User: My target is a PTS EIIA type-1 domain-containing protein from Tissierellia: MMLGLFKKAIKIYSPMNGNVVDITEIDDPVFSQKMVGDGVAIIPESMDVLAPMDGEITQFFETGHAFSIKNSDIEILVHVGMDTVELKGEGFTKIKKVGDTVKHGDVILKVDLRKIEELGKKIDTPIVVMDAEDKEIKKITGAATAGETVIMEVK

My starting design is a nanobody: DVQLVESGGGLVQPGGSLRLSCVASGFTVSDYSIGWVRQAPGKGLEWVSEIWINGFTLYADSVKGRFAISRDNAKNTLYLQMNRLKPEDTAVYYCARGETFTLYFEYAGQGTQVTVSS

Folding the sequences together gives this model.
């Protein structure tokens, strides 16, 4: 058996324009210590937040700052900003809802990044694979274009 | 009028089990993210577990494999099954509605005491 010939990686596309770093590099221990999952974060430059893969939206907090998408293999959490749940929805506009089926690149929510920063919150945005302990994650850091750049490959 | 009422705490020996209950009123438990946080004597709040609208469950590393969160939508009740309890699990346990893994919650109950001691 030739290793890798039977496994097709799931491609995770950047949900925003910006600069991608390893999740361990952000200044929030819940995420950087992988308590929620393993992956990357983006320092974003754009205000549409796109689906990072095909799937179903399985969580979307009432405040609109974070959502998850699941396919048959993995579930991805996108959490826009740090402590942004505390803004109680200010700066966020939900476009999709729990139960919606989406394709990568579909707009899930919109965020006013300037408003988030004016309200004193960091905009660093975790993009993590939930329950990643038995997954191989290849992380692709650096500049990313929303809906186009692959930022992770998950086996 | 949102209320969360915890029960099921008590004194248990190390290695024992308890099941905590949290009865919700004023909202439907399956429509929100809801979870458990705890506070040990002289310590700050610590996240324990959370269940999402779709039933996905999250756990702090310190309790993975020992604790199980669940809900009964017909009884509008959240549960925490705690197995293989350790002295360091001693705390007041609170049921909370919100993003509990970041220790944010809109509502929380009064708490129930769990004491693990020989």

How does it sit on the target?

Expert: Every structure and change in binding described here is predicted, not measured. Numbering runs sequentially along each chain, not by an antibody scheme, and residues are the nanobody's unless I call them the target's.

Around the second binding loop, CDR2, Trp52, Phe56 and Leu58 cover a hydrophobic patch including target Val36, Leu77 and Met130. Asn54 and the Ile53 backbone hydrogen-bond to target Thr58 and Gln59, respectively. In CDR1, Ser33 rests against target Phe61.

In CDR3, Glu99 hydrogen-bonds to target His65 and His79, Phe101 meets target Phe31, Val36 and His79, and Tyr104 lies against target Val85 and Glu86.

User: Does Gly98Ala leave binding intact?

Expert: Yes, predicted binding is essentially untouched. Gly98, early in CDR3, only grazes target Phe61, and alanine finds no lasting partner. Ser33 and Asn54 gain hydrogen bonds to target Gln59 while those to target Thr58 and His65 disappear, perhaps an even trade. The starting design remains the current lead.

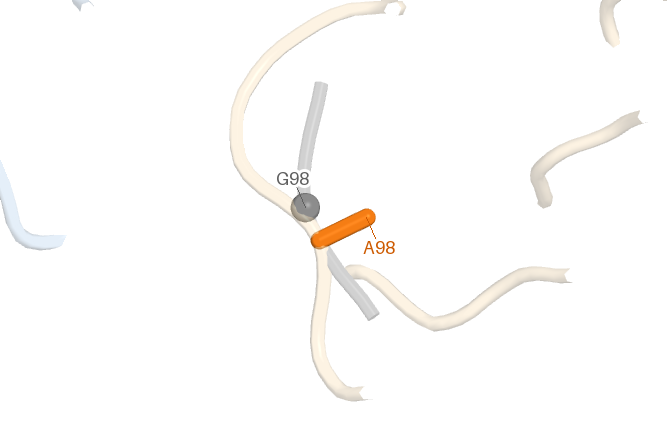
Gly98Ala is shown with the old side chain gray and the new one orange; target residues are blue in close-ups, though none is near enough here. Each close-up shows one of several predicted models, with close polar atoms joined by dashes; the description keeps to bonds found in a majority of the models.

User: Rank Tyr32Arg/Glu50Arg/Tyr104His against the current lead: which binds more strongly?

Expert: The current lead, by a wide predicted margin. Tyr32 and Glu50 only brush the target, whereas Tyr104 covers target Val85 and Glu86. Histidine offers less surface there, and two arginines may be hard to accommodate. This design has no reliable placement, however, and no single substitution can be blamed.

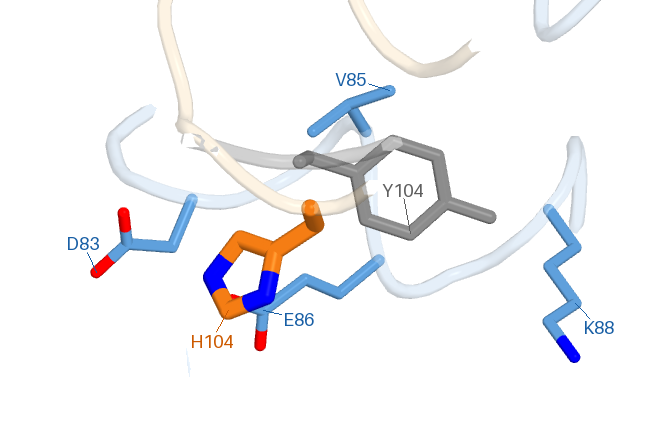
Tyr104His is overlaid on the earlier pose, beside target Asp83, Val85, Glu86 and Lys88.

User: How is the thermodynamic favourability of binding affected by Ser33Ala/Ile53Met/Thr100Phe?

Expert: It is predicted to go up, making this design the current lead. Ile53 touches target Val98, while Met53 lies against target Gln59 and Phe61; its flexible, sulfur-containing chain may suit that aromatic ring. Ala33 touches target Phe61 more lightly than serine, and neither residue at 100 holds a contact. Trp52 and Phe56 also pick up target Val36. All three substitutions carry forward, their separate contributions unresolved.

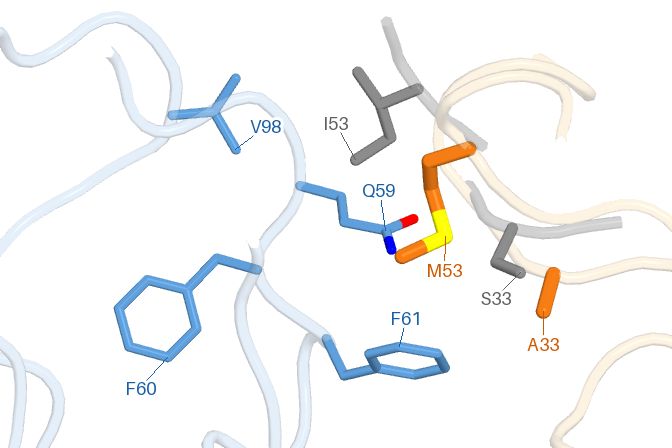
Ile53Met and Ser33Ala appear with target Gln59, Phe60, Phe61 and Val98.

User: Does the Tyr59Val design bind less well than the current lead?

Expert: No, it is expected to bind about as well. Just past CDR2, tyrosine and valine alike merely skim target Met35, so the ring seems to add little. The substitution is not kept.

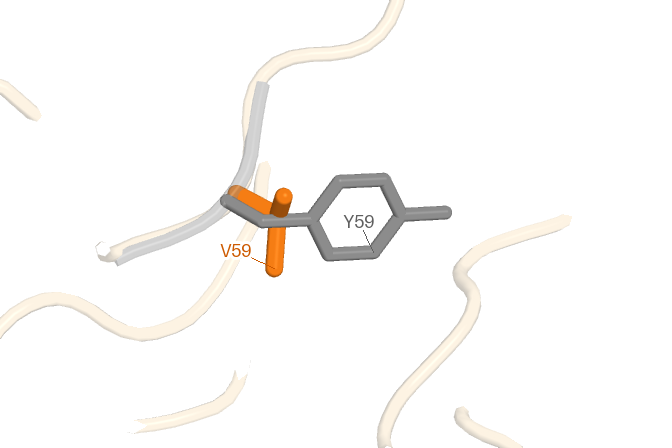
Tyr59Val is shown with no target residue close enough to draw.

User: Does Met53Ile/Phe56Asn/Tyr104Phe leave binding intact?

Expert: No, it severely impairs predicted binding, and no dependable pose emerges. In the current lead, Met53 meets target Gln59 and Phe61, Phe56 covers target Val36 and Met130, and Tyr104 reaches target Val85, Glu86 and Lys88. A polar asparagine facing hydrophobic residues is a plausible cost, but so is losing the methionine or the tyrosine hydroxyl.

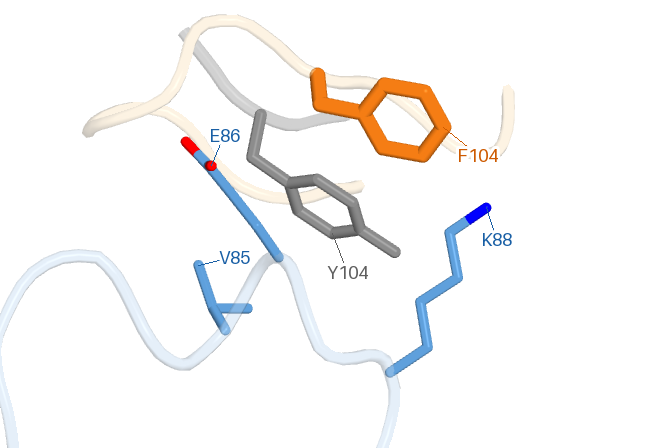
Tyr104Phe is overlaid on the earlier pose, beside target Val85, Glu86 and Lys88.

User: Which binds more strongly, Met53Ile alone or the current lead?

Expert: The current lead is predicted to be stronger. Isoleucine still touches target Gln59 and adds a backbone hydrogen bond to it, but misses target Phe61. This isolates position 53 and suggests that methionine's longer, unbranched reach matters. Met53 stays.

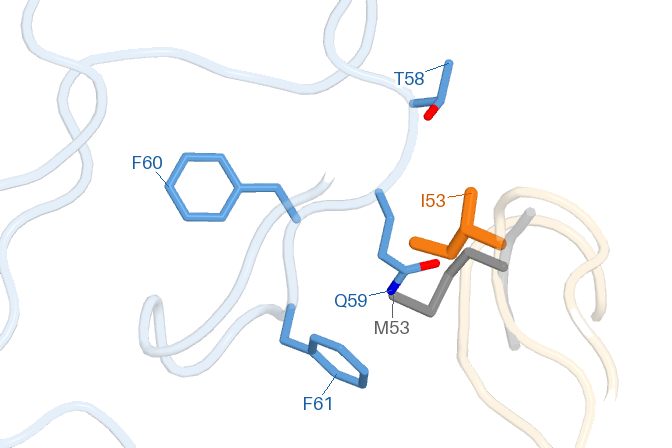
Met53Ile appears with target Thr58, Gln59, Phe60 and Phe61.

User: What does Asn54His/Leu58Phe/Thr102Phe do to the favourability of binding?

Expert: Computed favourability falls sharply. In the current lead, Asn54 hydrogen-bonds to target Glu75 and makes a backbone hydrogen bond with target Gln59, while Leu58 touches target Met35 and Thr102 touches target Asp83. Three bulkier rings could crowd these sites, though without a trustworthy pose that remains conjecture.

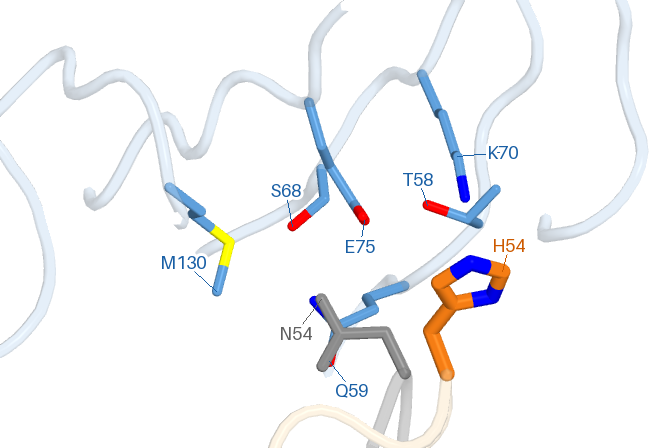
Asn54His appears with target Thr58, Gln59, Ser68, Lys70, Glu75 and Met130.

User: Does Asn54Gln/Leu58Arg/Tyr104Lys bind less well than the current lead?

Expert: Yes, far less well in the prediction, which cannot settle on a pose. Glutamine keeps the amide at 54 but may push it out of register with target Glu75. Arginine and lysine bring charge where leucine and tyrosine cover target Met35 and Val85. Any of these could contribute.

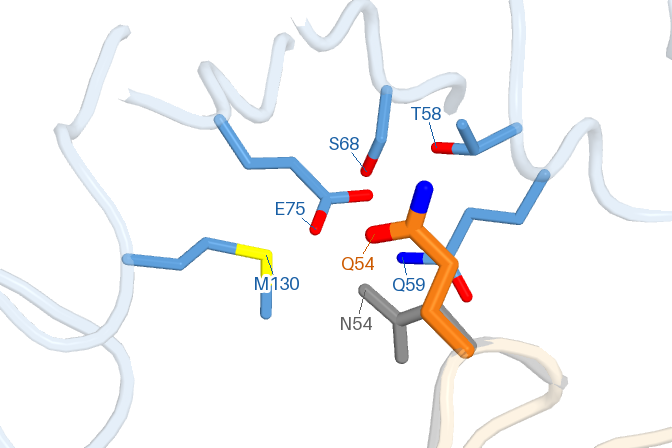
Asn54Gln is overlaid on the earlier pose, beside target Thr58, Gln59, Ser68, Glu75 and Met130.

User: Does binding hold up under Trp52Arg/Phe101Lys/Tyr104Arg?

Expert: No, modelled binding is greatly impaired, and the design's placement is uncertain. In the current lead, Trp52 spans target Val36, Phe61, Leu77 and Met130, Phe101 meets target Val30 and Phe31 on one helix, and Tyr104 meets target Val85 and Glu86 on another. Three flexible, charged chains probably make poor replacements for broad rings on this largely nonpolar surface.

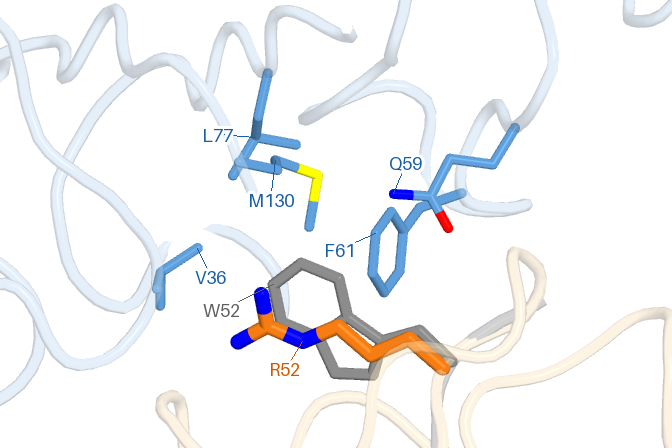
Trp52Arg is overlaid on the earlier pose, beside target Val36, Gln59, Phe61, Leu77 and Met130.

User: How does Phe101Leu rank against the current lead?

Expert: They look equivalent in predicted binding. Leucine keeps target Val30 but gives up target Phe31, and Leu58 loses target Met35. A smaller hydrophobic side chain appears adequate in this design, but brings no advantage, so Phe101 stays.

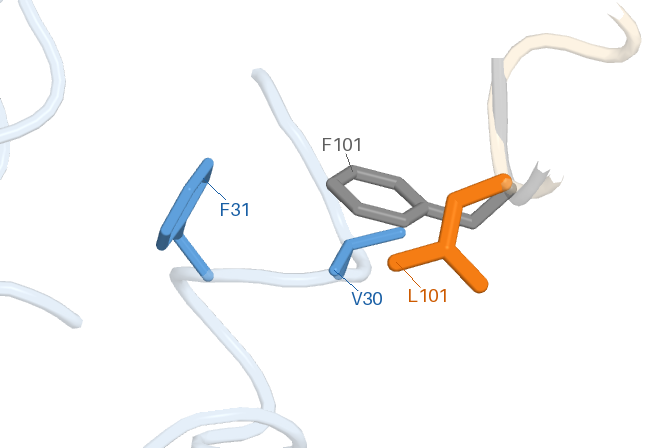
Phe101Leu appears with target Val30 and Phe31.

User: How does Phe100Ile affect the favourability of binding?

Expert: It rises greatly in the prediction, and this design becomes the current lead. Neither side chain has a lasting contact with the target, so direct packing does not explain the gain. Elsewhere, Ala33 settles against target Phe61 and Arg97 forms a salt bridge with target Glu62. Isoleucine may help CDR3 adopt a shape that positions other residues better.

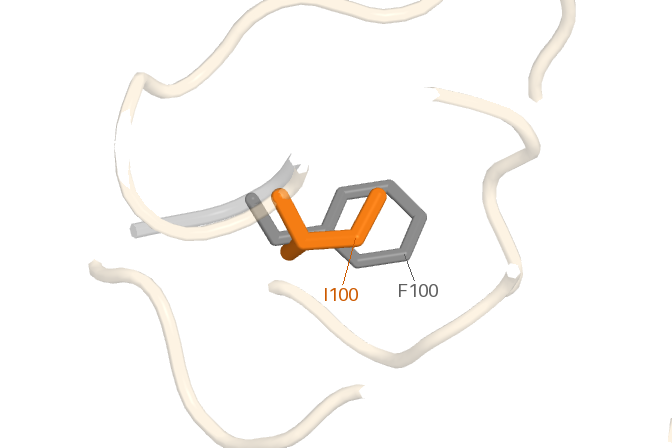
Phe100Ile is shown with no target residue close enough to draw.

User: Is Tyr32Gly/Met53Leu/Tyr59Trp a weaker binder than the current lead?

Expert: Yes, it is predicted to be much weaker, and the pose shifts. Leu53 meets target Thr58 instead of target Gln59 and Phe61, Ala33 also leaves target Phe61, and Trp52 loses target Val36. Positions 32 and 59 stay peripheral. Glycine may loosen CDR1 and leucine may lack methionine's reach, but their effects cannot be separated from the tryptophan's.

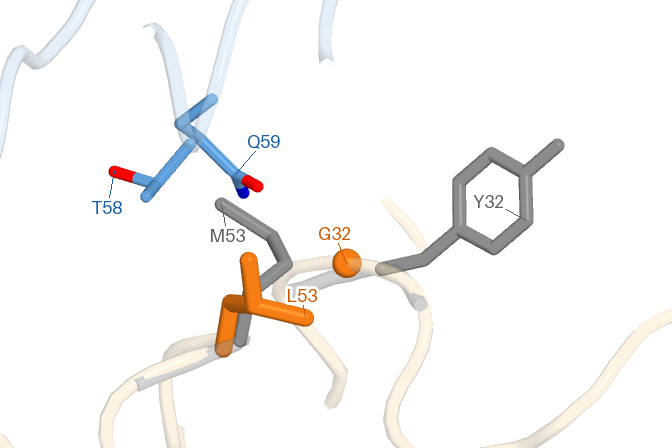
Met53Leu and Tyr32Gly appear with target Thr58 and Gln59, the old binder overlaid on the new pose.

User: Does Phe101Gly/Tyr104Arg/Glu106Asp leave binding intact?

Expert: No, computed binding suffers badly. Arg104 gains salt bridges to target Asp83 and Glu86, and Asp106 avoids Glu106's close approach to the like-charged target Glu62. However, Arg104 gives up target Val85 and Lys88, Gly101 loses nearly all contact with target Val30 and Phe31, and the Arg97 salt bridge disappears. The new charge pairs apparently cannot repay those losses.

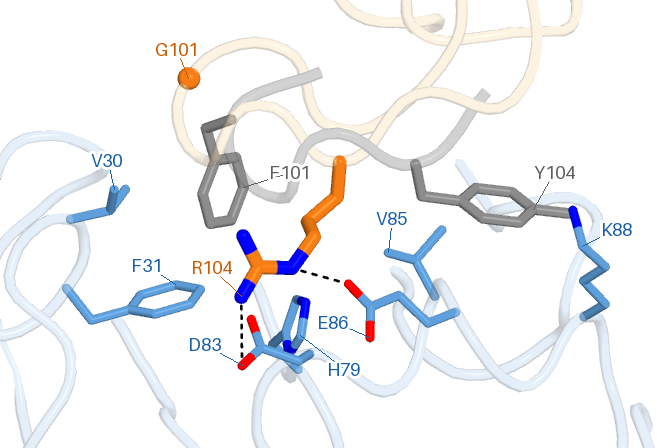
Tyr104Arg and Phe101Gly appear with target Val30, Phe31, His79, Asp83, Val85, Glu86 and Lys88.

User: Rank Phe101Asp against the current lead: which is stronger?

Expert: The current lead has the stronger predicted binding. Aspartate reaches target Val30 but not target Phe31, and placing a carboxylate against nonpolar surface probably costs it favourable contact with water. Target Glu62 also loses both its salt bridge with Arg97 and its proximity to Glu106.

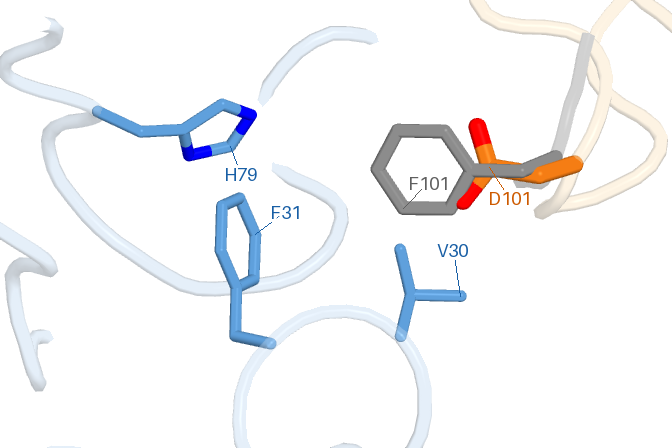
Phe101Asp appears with target Val30, Phe31 and His79.

User: What happens to the favourability of binding with Asn54Ser?

Expert: It drops steeply in the prediction. Serine retains the hydrogen bond to target Glu75, but loses the backbone hydrogen bond to target Gln59 and the packing against both. Met53 also leaves target Phe61, and Trp52 leaves target Val36. Asparagine's size and geometry seem to hold CDR2 in place, which one hydrogen bond cannot do alone.

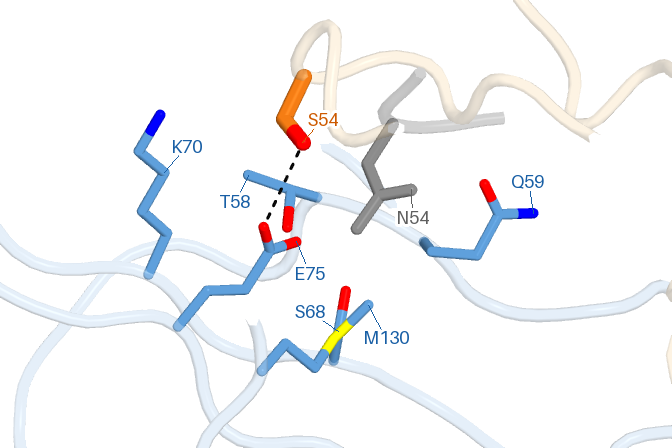
Asn54Ser appears with target Thr58, Gln59, Ser68, Lys70, Glu75 and Met130.

User: With Ile100 now present, does Phe101Leu bind less well than the current lead?

Expert: Yes, it is expected to bind less well, so Phe101 stays. As before, leucine keeps target Val30 and loses target Phe31, while Leu58 leaves target Met35. Those contacts do not explain why the outcome differs. Possibly the ring at 101 matters more when its neighbour is isoleucine, so tolerance in one design need not transfer to another.

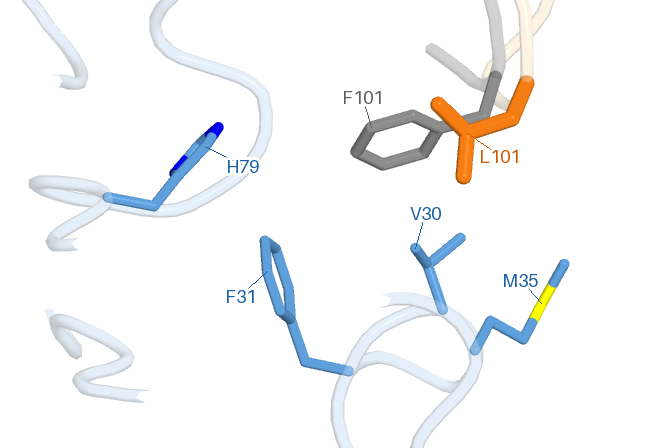
Phe101Leu appears with target Val30, Phe31, Met35 and His79.

User: Which design ranks best overall?

Expert: The one carrying Ser33Ala/Ile53Met/Thr100Ile: DVQLVESGGGLVQPGGSLRLSCVASGFTVSDYAIGWVRQAPGKGLEWVSEIWMNGFTLYADSVKGRFAISRDNAKNTLYLQMNRLKPEDTAVYYCARGEIFTLYFEYAGQGTQVTVSS

It is predicted to bind far better than the starting design, with moderate confidence in its interface.

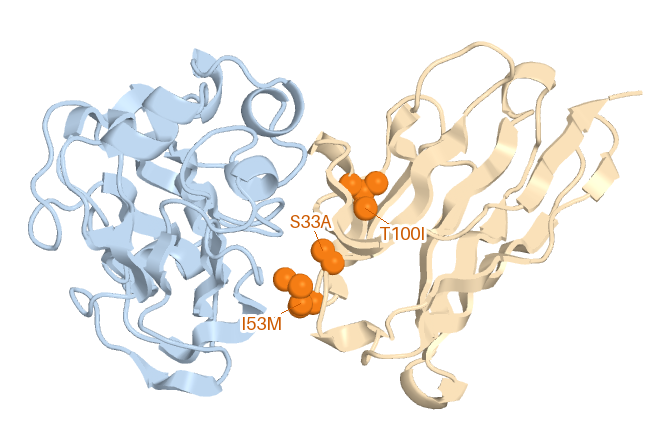
The whole final complex shows the target in pale blue and the binder in pale orange, with side chains that differ from the start as orange spheres.

User: What does this target want from a binder?

Expert: The predictions favour broad hydrophobic coverage held in place by a few polar contacts. In CDR2, that means Trp52 and Phe56 over the patch around target Val36 and Met130, a long, flexible Met53 reaching target Phe61, and Asn54 linking target Gln59 and Glu75.

In CDR3, they favour an aromatic Phe101 against target Val30 and Phe31, Tyr104 across target Val85 and Glu86, and isoleucine over phenylalanine at 100, apparently for indirect reasons. Glu99 pairs with target His65 and His79, and Arg97 with target Glu62, though neither is varied.

Single substitutions support the choices at 53, 54, 100 and 101, while the case for 52, 56 and 104 rests on combined changes and contacts. The predictions disfavour branching at 53, shortening Asn54, and trading the interface's aromatic rings for charged or very small residues, even when new salt bridges form.